The target is a Gfo/Idh/MocA-like oxidoreductase C-terminal domain-containing protein from Streptomyces.

Target sequence: MIEMMFSVRPGQGESSGFDLGDITCKGENGVAGSFGHTPDQGMMIYISVTLLLDSLRIFFSGKESAVSFTGADTSFQLDFRRDGKGVVSVSTKGELLGKSSLDDLAHAVLRPALELADGRLSDLPMRDSVRRDYISAVQDFGAAMP

Starting minibinder sequence: MRDIQIRKLRIFLRTTRDMLALAKEKGNKELQKNLEEVEEELEELLANADDDDQDEPIEKVQVSFVKYFQEALKTFLGKYQ

The predicted pose of the binder on its target:
């Protein structure tokens, strides 16, 4: 079972498409997060989640047995690998975090992405290009789910 | 992986252009020059979108983008240390 959390760091002044945030991924075998590292692994959260959603959508549709995600502006990394039975292993730097079905993983990513969209992302102007890209990625990801 | 790479490059290009506008507004000529080089590289990669072997150039541009974007955030927005 995999849980994902996307958060925006506090204290950054006026809301911006460039706001820094964190990704945390929890599995039965471990936890990986972008917070607390030296050097810092926090990232442009909206752009990074957009890229994650795009990468996983292609992975889920897919002919590829593996994909790596890296934040847009950071070294935080998650690796996804599908076996012959369709079970996805999620790992970071070779360390297994946990396993999930494709469907469970898709929901584990979509739920926090929607929460972020309804939350801090909605403070951005309606026509902000980062907000629009994010919403488009969420819509495409949702449409690609079974 | 053409479609996902193209979408990634378009996001980077738009973000680079937004940062260029801030650099010009604040009069930071060195950052402006560096971001213009990143913009040019991104435009070239997108112009050659039919080429399948773009992984190394994309990784190189991303390294430059990260460096100069972090500099811009530190300088203009106070968000990075």
């Amino acid at each position: 079972m995999i849980e994902m959390m996307f958060s925006v760091r506090p204290g950054q002044g006026e809301s911006s498409g460039f706001d820094l945030g964190d990704i945390t991924c929890k599995g039965e075998n471990g936890v990986a997060g972008s917070f607390g590292h030296t050097p810092d692994q926090g990232m442009m959260i909206y752009i990074s989640v957009t890229l994650l959603l795009d990468s996983l959508r292609i992975f889920f549709s897919g002919k590829e047995s593996a994909v790596s995600f890296t934040g847009a502006d950071t070294s935080f990394q998650l690796d996804f690998r599908r076996d012959g039975k369709g079970v996805v292993s999620v790992s970071t730097k070779g360390e297994l975090l946990g396993k999930s079905s494709l469907d469970d993983l898709a929901h584990a990513v979509l739920r926090p992405a929607l929460e972020l969209a309804d939350g801090r992302l909605s403070d951005l102007p309606m026509r902000d290009s980062v907000r629009r890209d994010y919403i488009s990625a969420v819509q495409d990801f949702g449409a690609a789910m079974p | 992986m053409r479609d996902i790479q193209i979408r990634k490059l378009r996001i980077f290009l738009r973000t680079t252009r937004d940062m260029l506008a801030l650099a010009k507004e604040k009069g930071n000529k060195e950052l402006q020059k560096n971001l213009e080089e990143v913009e040019e590289e991104l435009e070239e990669l997108l112009a050659n979108a039919d080429d399948d072997d773009q992984d190394e150039p994309i990784e190189k541009v991303q390294v430059s983008f990260v460096k100069y974007f972090q500099e811009a955030l530190k300088t203009f927005l106070g968000k990075y240390q």

All structures and binding outcomes described here are computed, not measured.

The first trial makes the substitution V66A in the binder's third helix, where Val66 rests against the target's Asp73. Which word fits the predicted binding, stronger or weaker? Stronger, by a wide margin. Ala66 still meets Asp73, while the binder's Arg7, Thr15 and Phe65 gain contacts with the target's Ser136, Met44 and Ala72, respectively. The smaller side chain probably lets the helices settle closer to the target. This variant becomes the baseline, the design on which further substitutions are made and judged.

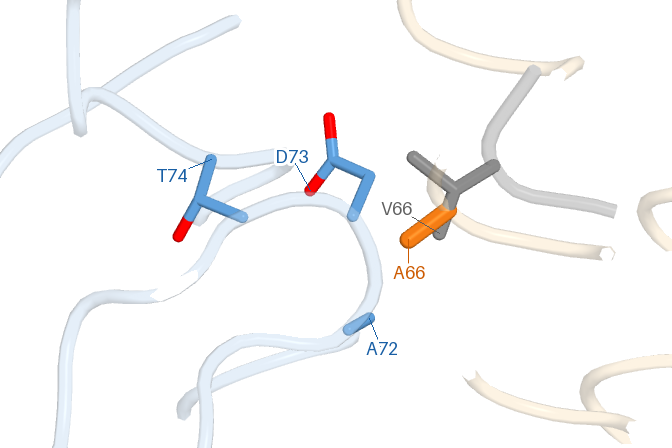
V66A beside target Ala72, Asp73 and Thr74, with the old side chain gray, the new one orange and target residues blue. Each close-up shows one of several predicted models, with close polar atoms joined by dashes; the text counts only contacts that most of the models share.

The next trial pairs R7A with A66W. Arg7, in the binder's first helix, forms salt bridges with target Asp54 and Asp140 and a hydrogen bond to Ser136, while Ala66 touches target Asp73. Is there any binding benefit? None; the pair is a severe predicted liability, and no reliable bound arrangement emerges. Tryptophan may be too bulky where alanine improves on valine, but its effect cannot be separated from the loss of arginine.

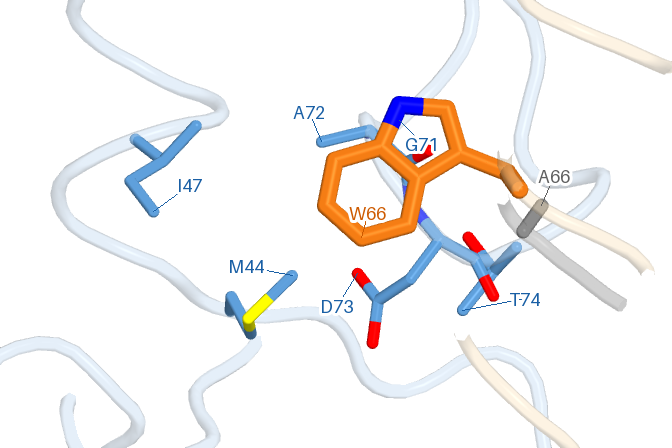
A66W laid onto the earlier design's pose, near target Met44, Ile47, Ala72 and Asp73.

Now take I11H with Q62R. The binder's Ile11, in the first helix, lies against target Ile47 and Asp133, and its Gln62, in the third, hydrogen-bonds to the backbone of target Gly71. Weaker or stronger? Far weaker, the prediction says, with the binder's placement left uncertain. A polar ring may suit the greasy surface of Ile47 poorly, or the long arginine may not fit beside the target's loop.

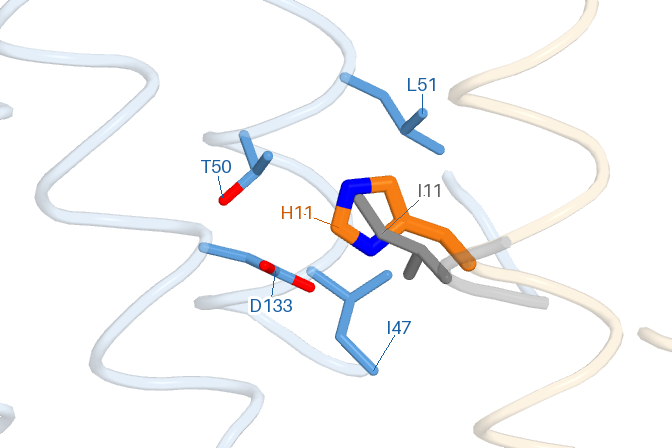
I11H among target Ile47, Thr50, Leu51 and Asp133.

K79W changes a loop residue near the binder's end. Lys79 makes a salt bridge with target Asp19, hydrogen-bonds to Gln12 and leans on Phe18 and Leu20. Is binding enhanced? No, predicted binding is greatly diminished. Trp79 finds no lasting contact and the binder shifts, taking its Thr15 away from target Phe18 and Met44, although other contacts form. Tryptophan lacks lysine's charge and flexible reach, which this acidic spot seems to favor.

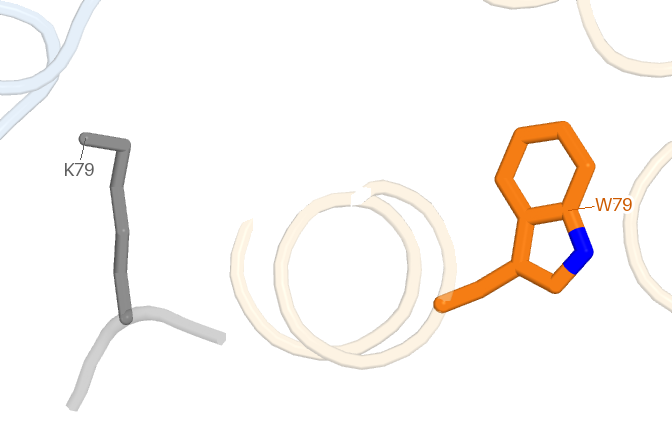
K79W with the old binder laid onto the new pose and no target residue near enough to draw.

R14K keeps a positive charge in the first helix, where Arg14 touches target Ser129 and forms a salt bridge with Asp133. Would you say this variant binds more tightly or more loosely than the baseline? Much more loosely, as computed, and it cannot be placed on the target with confidence. Lysine lacks arginine's broad hydrogen-bonding head, which may matter in this particular baseline, though there are no dependable new contacts to confirm that.

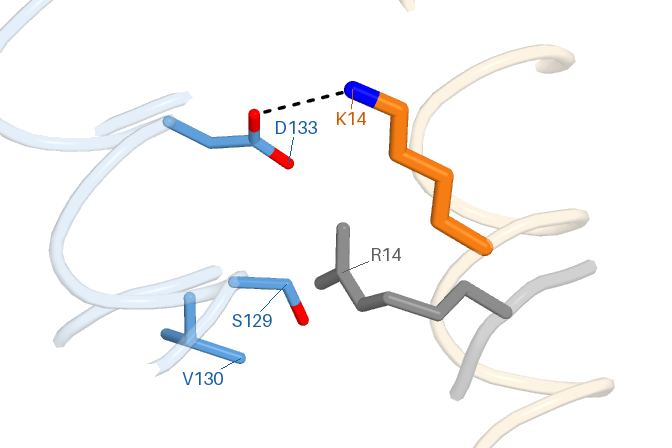
R14K near target Ser129, Val130 and Asp133.

Another trial combines R14M with Q62R, replacing both the arginine paired with target Asp133 and the glutamine bonded to the backbone of target Gly71. What would you expect? Expect far weaker binding, again without a trustworthy bound structure. Methionine cannot form a salt bridge, but Q62R has now appeared in two poor variants without being tested alone, so either substitution could be responsible.

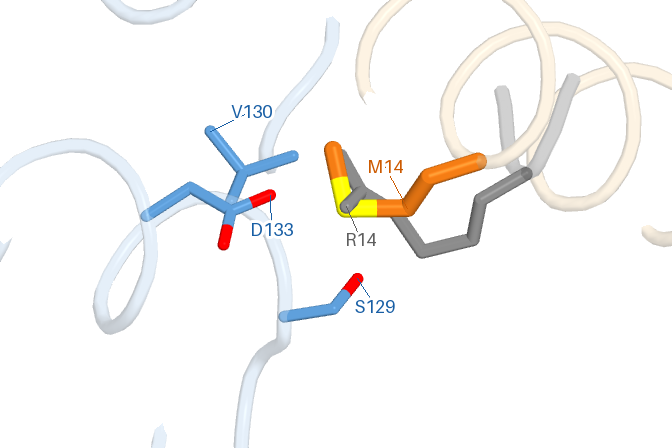
R14M alongside target Ser129, Val130 and Asp133.

Consider R2E together with I11L. Arg2, in the binder's opening loop, has a salt bridge to target Glu64, and Ile11 sits on target Ile47 and Asp133. Pick the word for the predicted binding: stronger or weaker? Weaker, so the baseline still carries only V66A. Glu2 has no stable partner. Leu11 additionally reaches target Thr50 and Leu51, but the binder's Arg7 and Tyr80 lose hydrogen bonds to target Ser136 and Asp73. The reversed charge or leucine's different branching may unsettle the fit; touching more residues at one position does not guarantee a better design.

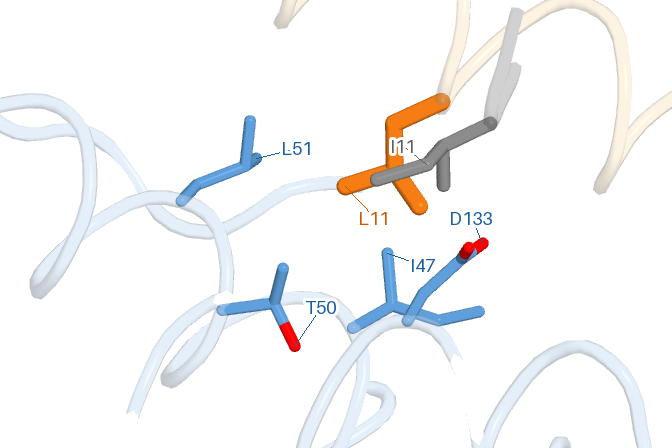
I11L among target Ile47, Thr50, Leu51 and Asp133.

I4A and Q62H come next. Ile4, early in the first helix, contacts target Asp54 and Ile58, while Gln62 bonds to the backbone of target Gly71. Does binding benefit? Yes, there is a predicted benefit, and both substitutions join the baseline. Ala4 keeps the same neighbors. His62 retains the Gly71 bond, adds another to the backbone of target Ala72 and rests against Thr70 and Ala72. The binder's Asp3 also gains a salt bridge to target Arg57. A better grip on the loop is a plausible cause, though reduced bulk at position 4 may contribute.

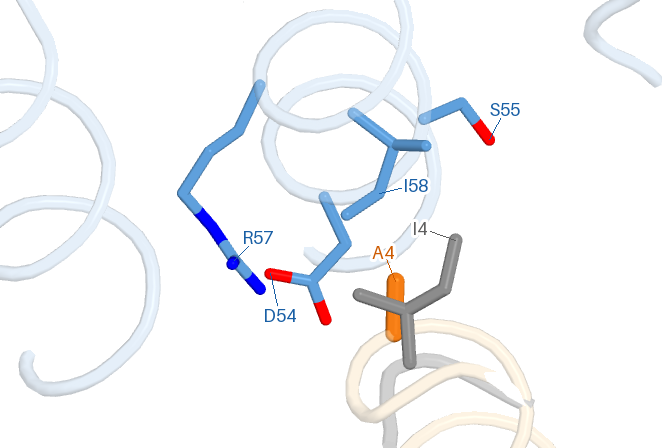
I4A beside target Asp54, Ser55, Arg57 and Ile58.

The following trial joins R2N to F69I. Arg2 pairs with target Glu64, and Phe69, in the third helix, lies against target Phe18 and Met44. Is the binding weaker or stronger? It is predicted to be stronger, and both substitutions are carried forward. Asn2 now touches target Ile58, and Ile69 keeps only Met44. The binder's Thr15 moves from Phe18 to Met44, while its Asp18 meets Phe18. A smaller hydrophobic residue may ease packing around this patch, but neither substitution can claim the gain alone.

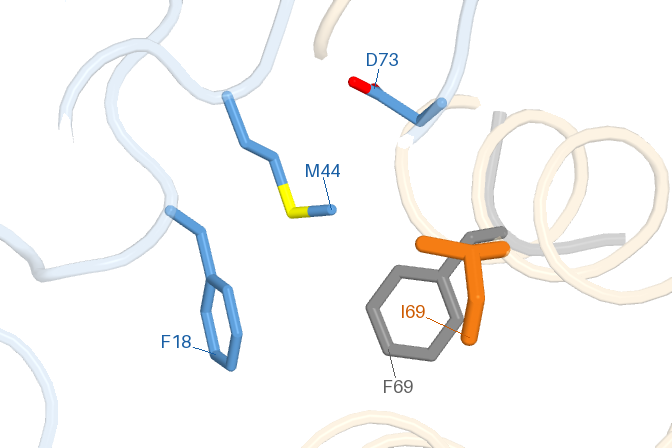
F69I near target Phe18, Met44 and Asp73.

Now try T15F with Q70H. Thr15, in the first helix, touches target Met44, and Gln70, in the third, hydrogen-bonds to the backbone of target Asp73. Does the pair enhance binding? No, predicted binding is essentially unaltered, and the baseline stays. Phe15 spreads across target Gly17, Phe18, Met44, Ile47 and Val130, and His70 keeps the backbone bond. However, the binder's Lys79 loses its salt bridge to target Asp19 and its Asp18 leaves Phe18, so gains and losses may cancel.

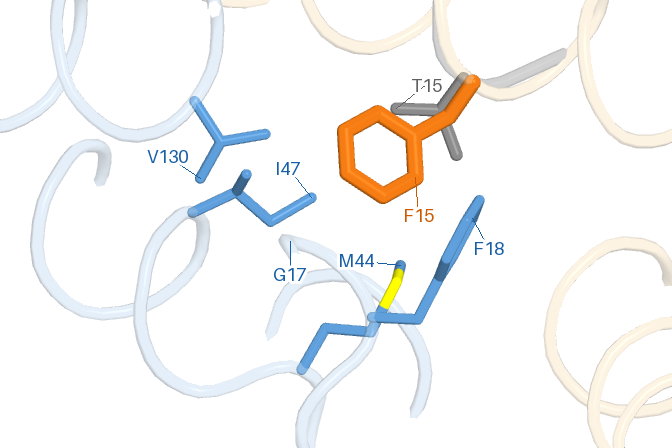
T15F among target Gly17, Phe18, Met44, Ile47 and Val130.

Q70N shortens that same glutamine, the one bonded to the backbone of target Asp73. Can you tell whether the variant binds more tightly or more loosely? Neither; it is computed to bind about as well as the baseline and is not kept. Asn70 preserves the hydrogen bond, although the binder's Phe65 loses contact with target Ala72. Several polar side chains can apparently do this job.

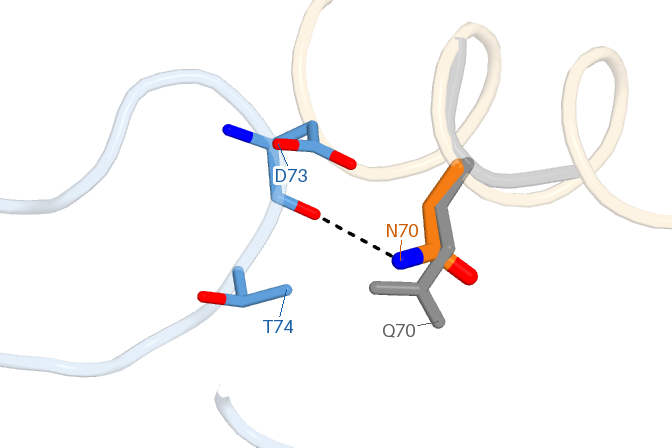
Q70N beside target Asp73 and Thr74.

R7E reverses a charge in the first helix. Arg7 bridges to target Asp54 and Asp140 and contacts Ser136 and Ala137, but also lies near the target's positive Arg57. What should you expect from the reversal? Expect roughly unchanged binding, and the same baseline. Glu7 only grazes Asp54, and the binder's Ile11 and His62 lose packing against target Asp133 and Ala72. The contacts do not explain this tolerance, though relief from repulsion by Arg57 might offset some of the loss.

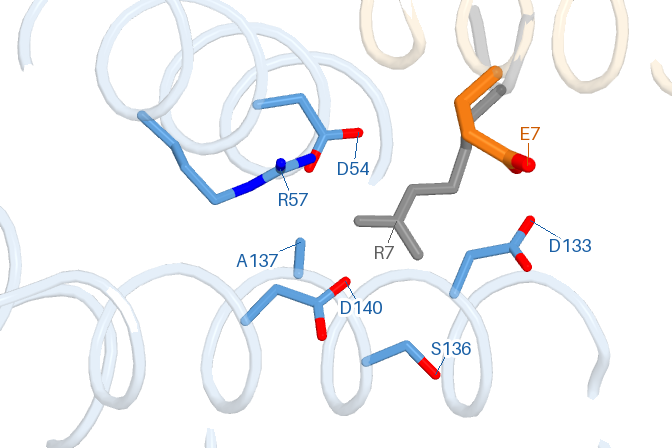
R7E near target Asp54, Arg57, Ser136 and Asp140.

R14K returns, this time with Y80I. Arg14 still pairs with target Asp133. Tyr80, in the binder's closing loop, nestles among target Leu20, Asp40, Gly42 and Thr74, hydrogen-bonding to Asp73 and the Gly42 backbone. Which word applies, stronger or weaker? Neither; predicted binding is about equal, and the pair is set aside. Lys14 merely brushes target Ser129, as Ile80 does Leu20, while the binder's Thr15 and Lys79 gain contact with target Phe18. Since R14K alone was so costly earlier, its effect seems to depend on the rest of the binder.

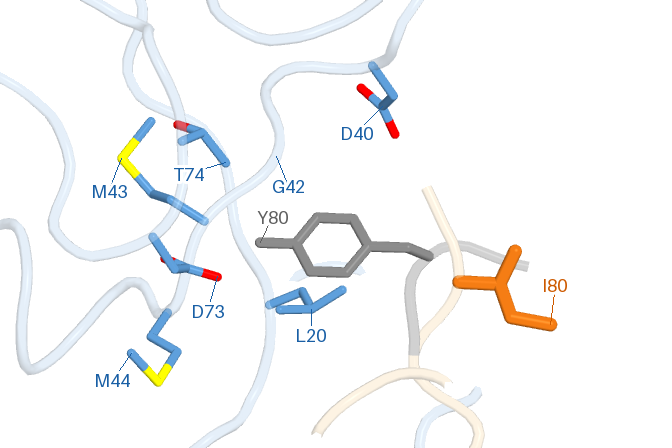
Y80I near target Leu20, Asp40, Gly42, Asp73 and Thr74.

D18N removes the charge from the first helix's Asp18, which lies against target Phe18. Any benefit to binding? No benefit and no harm are predicted, so the baseline keeps aspartate. Asn18 meets the same ring, and no other contacts change. The two side chains are similar in shape, which suggests that charge matters little here.

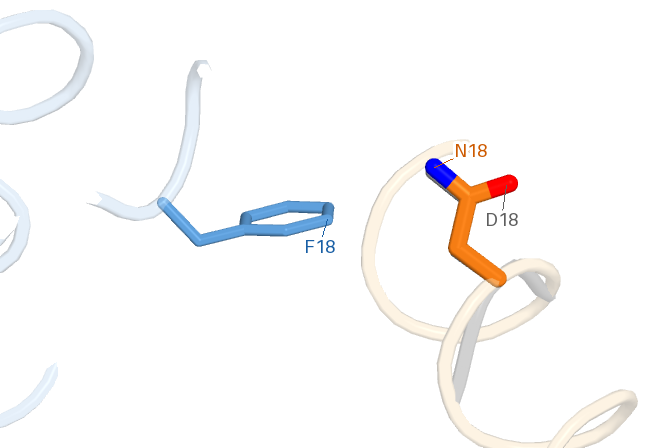
D18N beside target Phe18.

One position along, M19I puts a branched side chain in place of the flexible Met19, another neighbor of target Phe18. Weaker or stronger? Neither, by prediction, and methionine stays. Ile19 holds that contact, while the binder's Thr15 gains the ring and its Asp18 and Leu77 lose it. Phe18 seems able to trade partners at little cost.

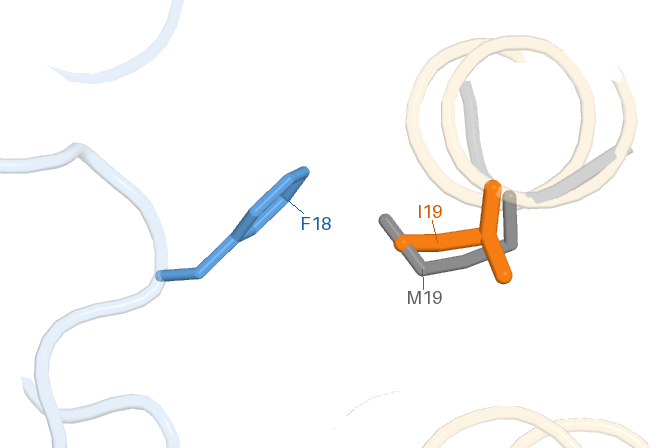
M19I next to target Phe18.

D3A and L77V trim two side chains. Asp3, in the first helix, now only skims target Arg57, and Leu77, in the third, rests on target Phe18. Is binding enhanced by the trimming? No, modelled binding is much the same, and neither substitution is retained. Ala3 and Val77 make no persistent target contact, while the binder's Tyr80 adds packing against target Asp73. The lost contacts are probably peripheral.

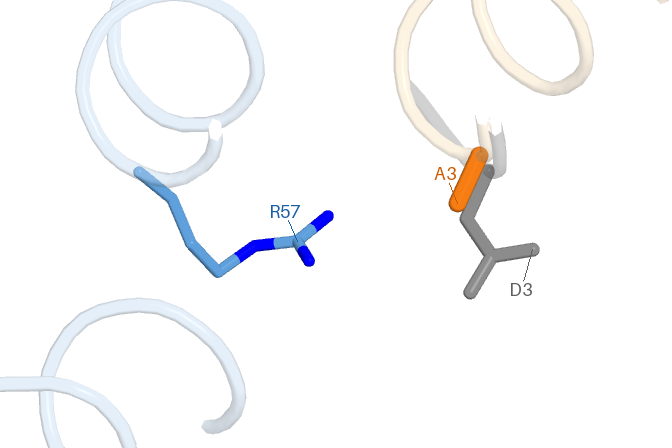
D3A near target Arg57.

R10E and Y80D both add negative charge. Arg10, in the first helix, has no regular target partner, whereas Tyr80 lies among the target's loops and bonds to Gly42 and Asp73. Would you judge the binding tighter or looser than the baseline's? Neither; it is predicted to be about the same, and the baseline stands. Glu10 remains unengaged, and Asp80 just reaches target Arg9, Leu20 and Asp40. New contacts from the binder's Phe12 to target Ala72, and from its Lys79 to target Phe18, may compensate for the missing ring.

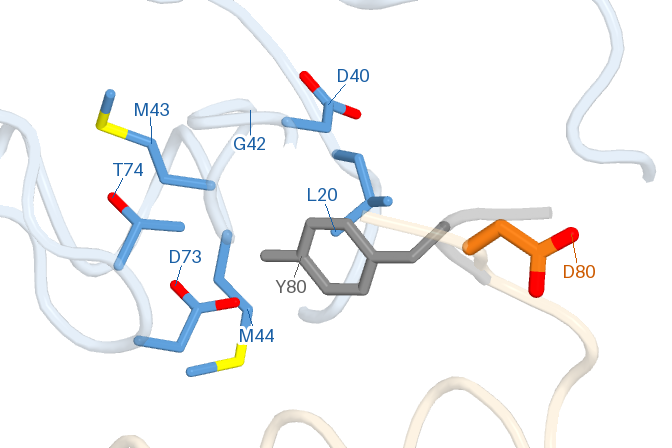
Y80D near target Leu20, Asp40, Gly42, Asp73 and Thr74.

A66G removes the methyl group with which the third helix's Ala66 touches target Asp73. What would you expect to happen? Expect little change in binding, so alanine remains. Gly66 makes only glancing contact with target Ala72 and Asp73. Alanine presumably leaves enough room already, and further shrinking has nothing to offer.

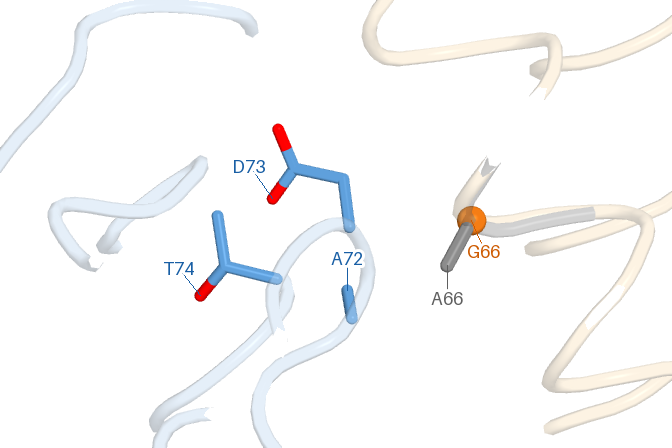
A66G beside target Ala72, Asp73 and Thr74.

R14N and D18A neutralize two residues of the first helix. Arg14 contacts target Ser129 and Asp133, and Asp18 lies on target Phe18. Choose the word: stronger or weaker? Neither; computed binding is about equal, and the pair is not adopted. Asn14 has no lasting contact, while Ala18 still touches Phe18, which gains the binder's Thr15 and loses its Leu77. This baseline apparently manages without the salt bridge to Asp133.

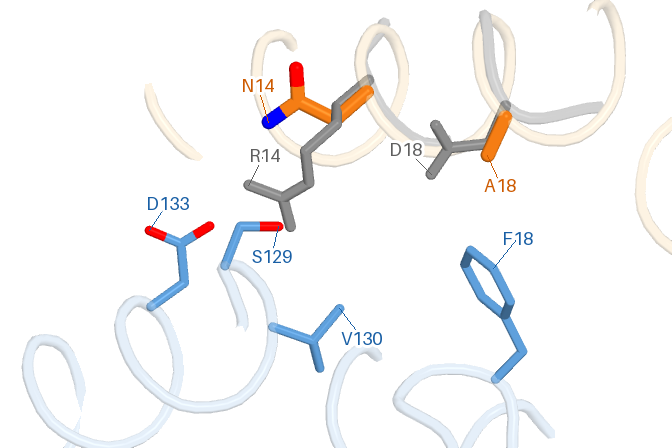
R14N and D18A with target Phe18, Ser129, Val130 and Asp133.

The best design overall carries R2N, I4A, Q62H, V66A and F69I. It is predicted to bind far better than the start, with a confidently modelled interface.

Final sequence: MNDAQIRKLRIFLRTTRDMLALAKEKGNKELQKNLEEVEEELEELLANADDDDQDEPIEKVHVSFAKYIQEALKTFLGKYQ

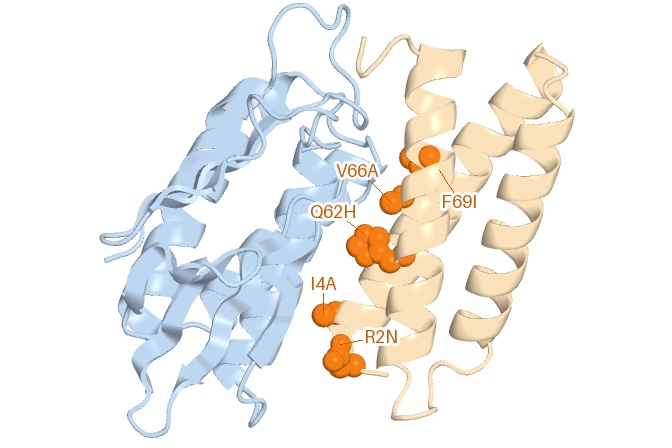
The whole final complex, with the target pale blue, the binder pale orange and side chains that differ from the start as orange spheres.

The predictions favor a binder whose third helix fits closely against the target's loop from Thr70 to Thr74. The clearest preference is for a small residue at binder position 66, where alanine far outperforms valine and glycine does about as well as alanine. Polar side chains bond to that loop's backbone: histidine at 62, and glutamine, asparagine or histidine at 70. Hydrophobic binder residues cover the neighboring surface, with Ile11 and Phe12 on target Ile47 and Leu51, and Met19, Phe65, Ile69 and Leu73 around target Phe18 and Met44. Lysine at 79 suits the target's Asp19. The binder's Asn2, Ala4, His62 and Ile69 are favored, but the evidence for them comes only from paired substitutions.

The predictions argue against tryptophan at 79 and, less certainly because other substitutions came with them, against tryptophan at 66, arginine at 62, glutamate at 2, and histidine or leucine at 11. Arginine is the safest choice at 14, although the best design tolerates variants without it. That design also tolerates variants lacking its Arg7 or Tyr80, so a residue that looks well connected is not necessarily one that predicted binding depends on.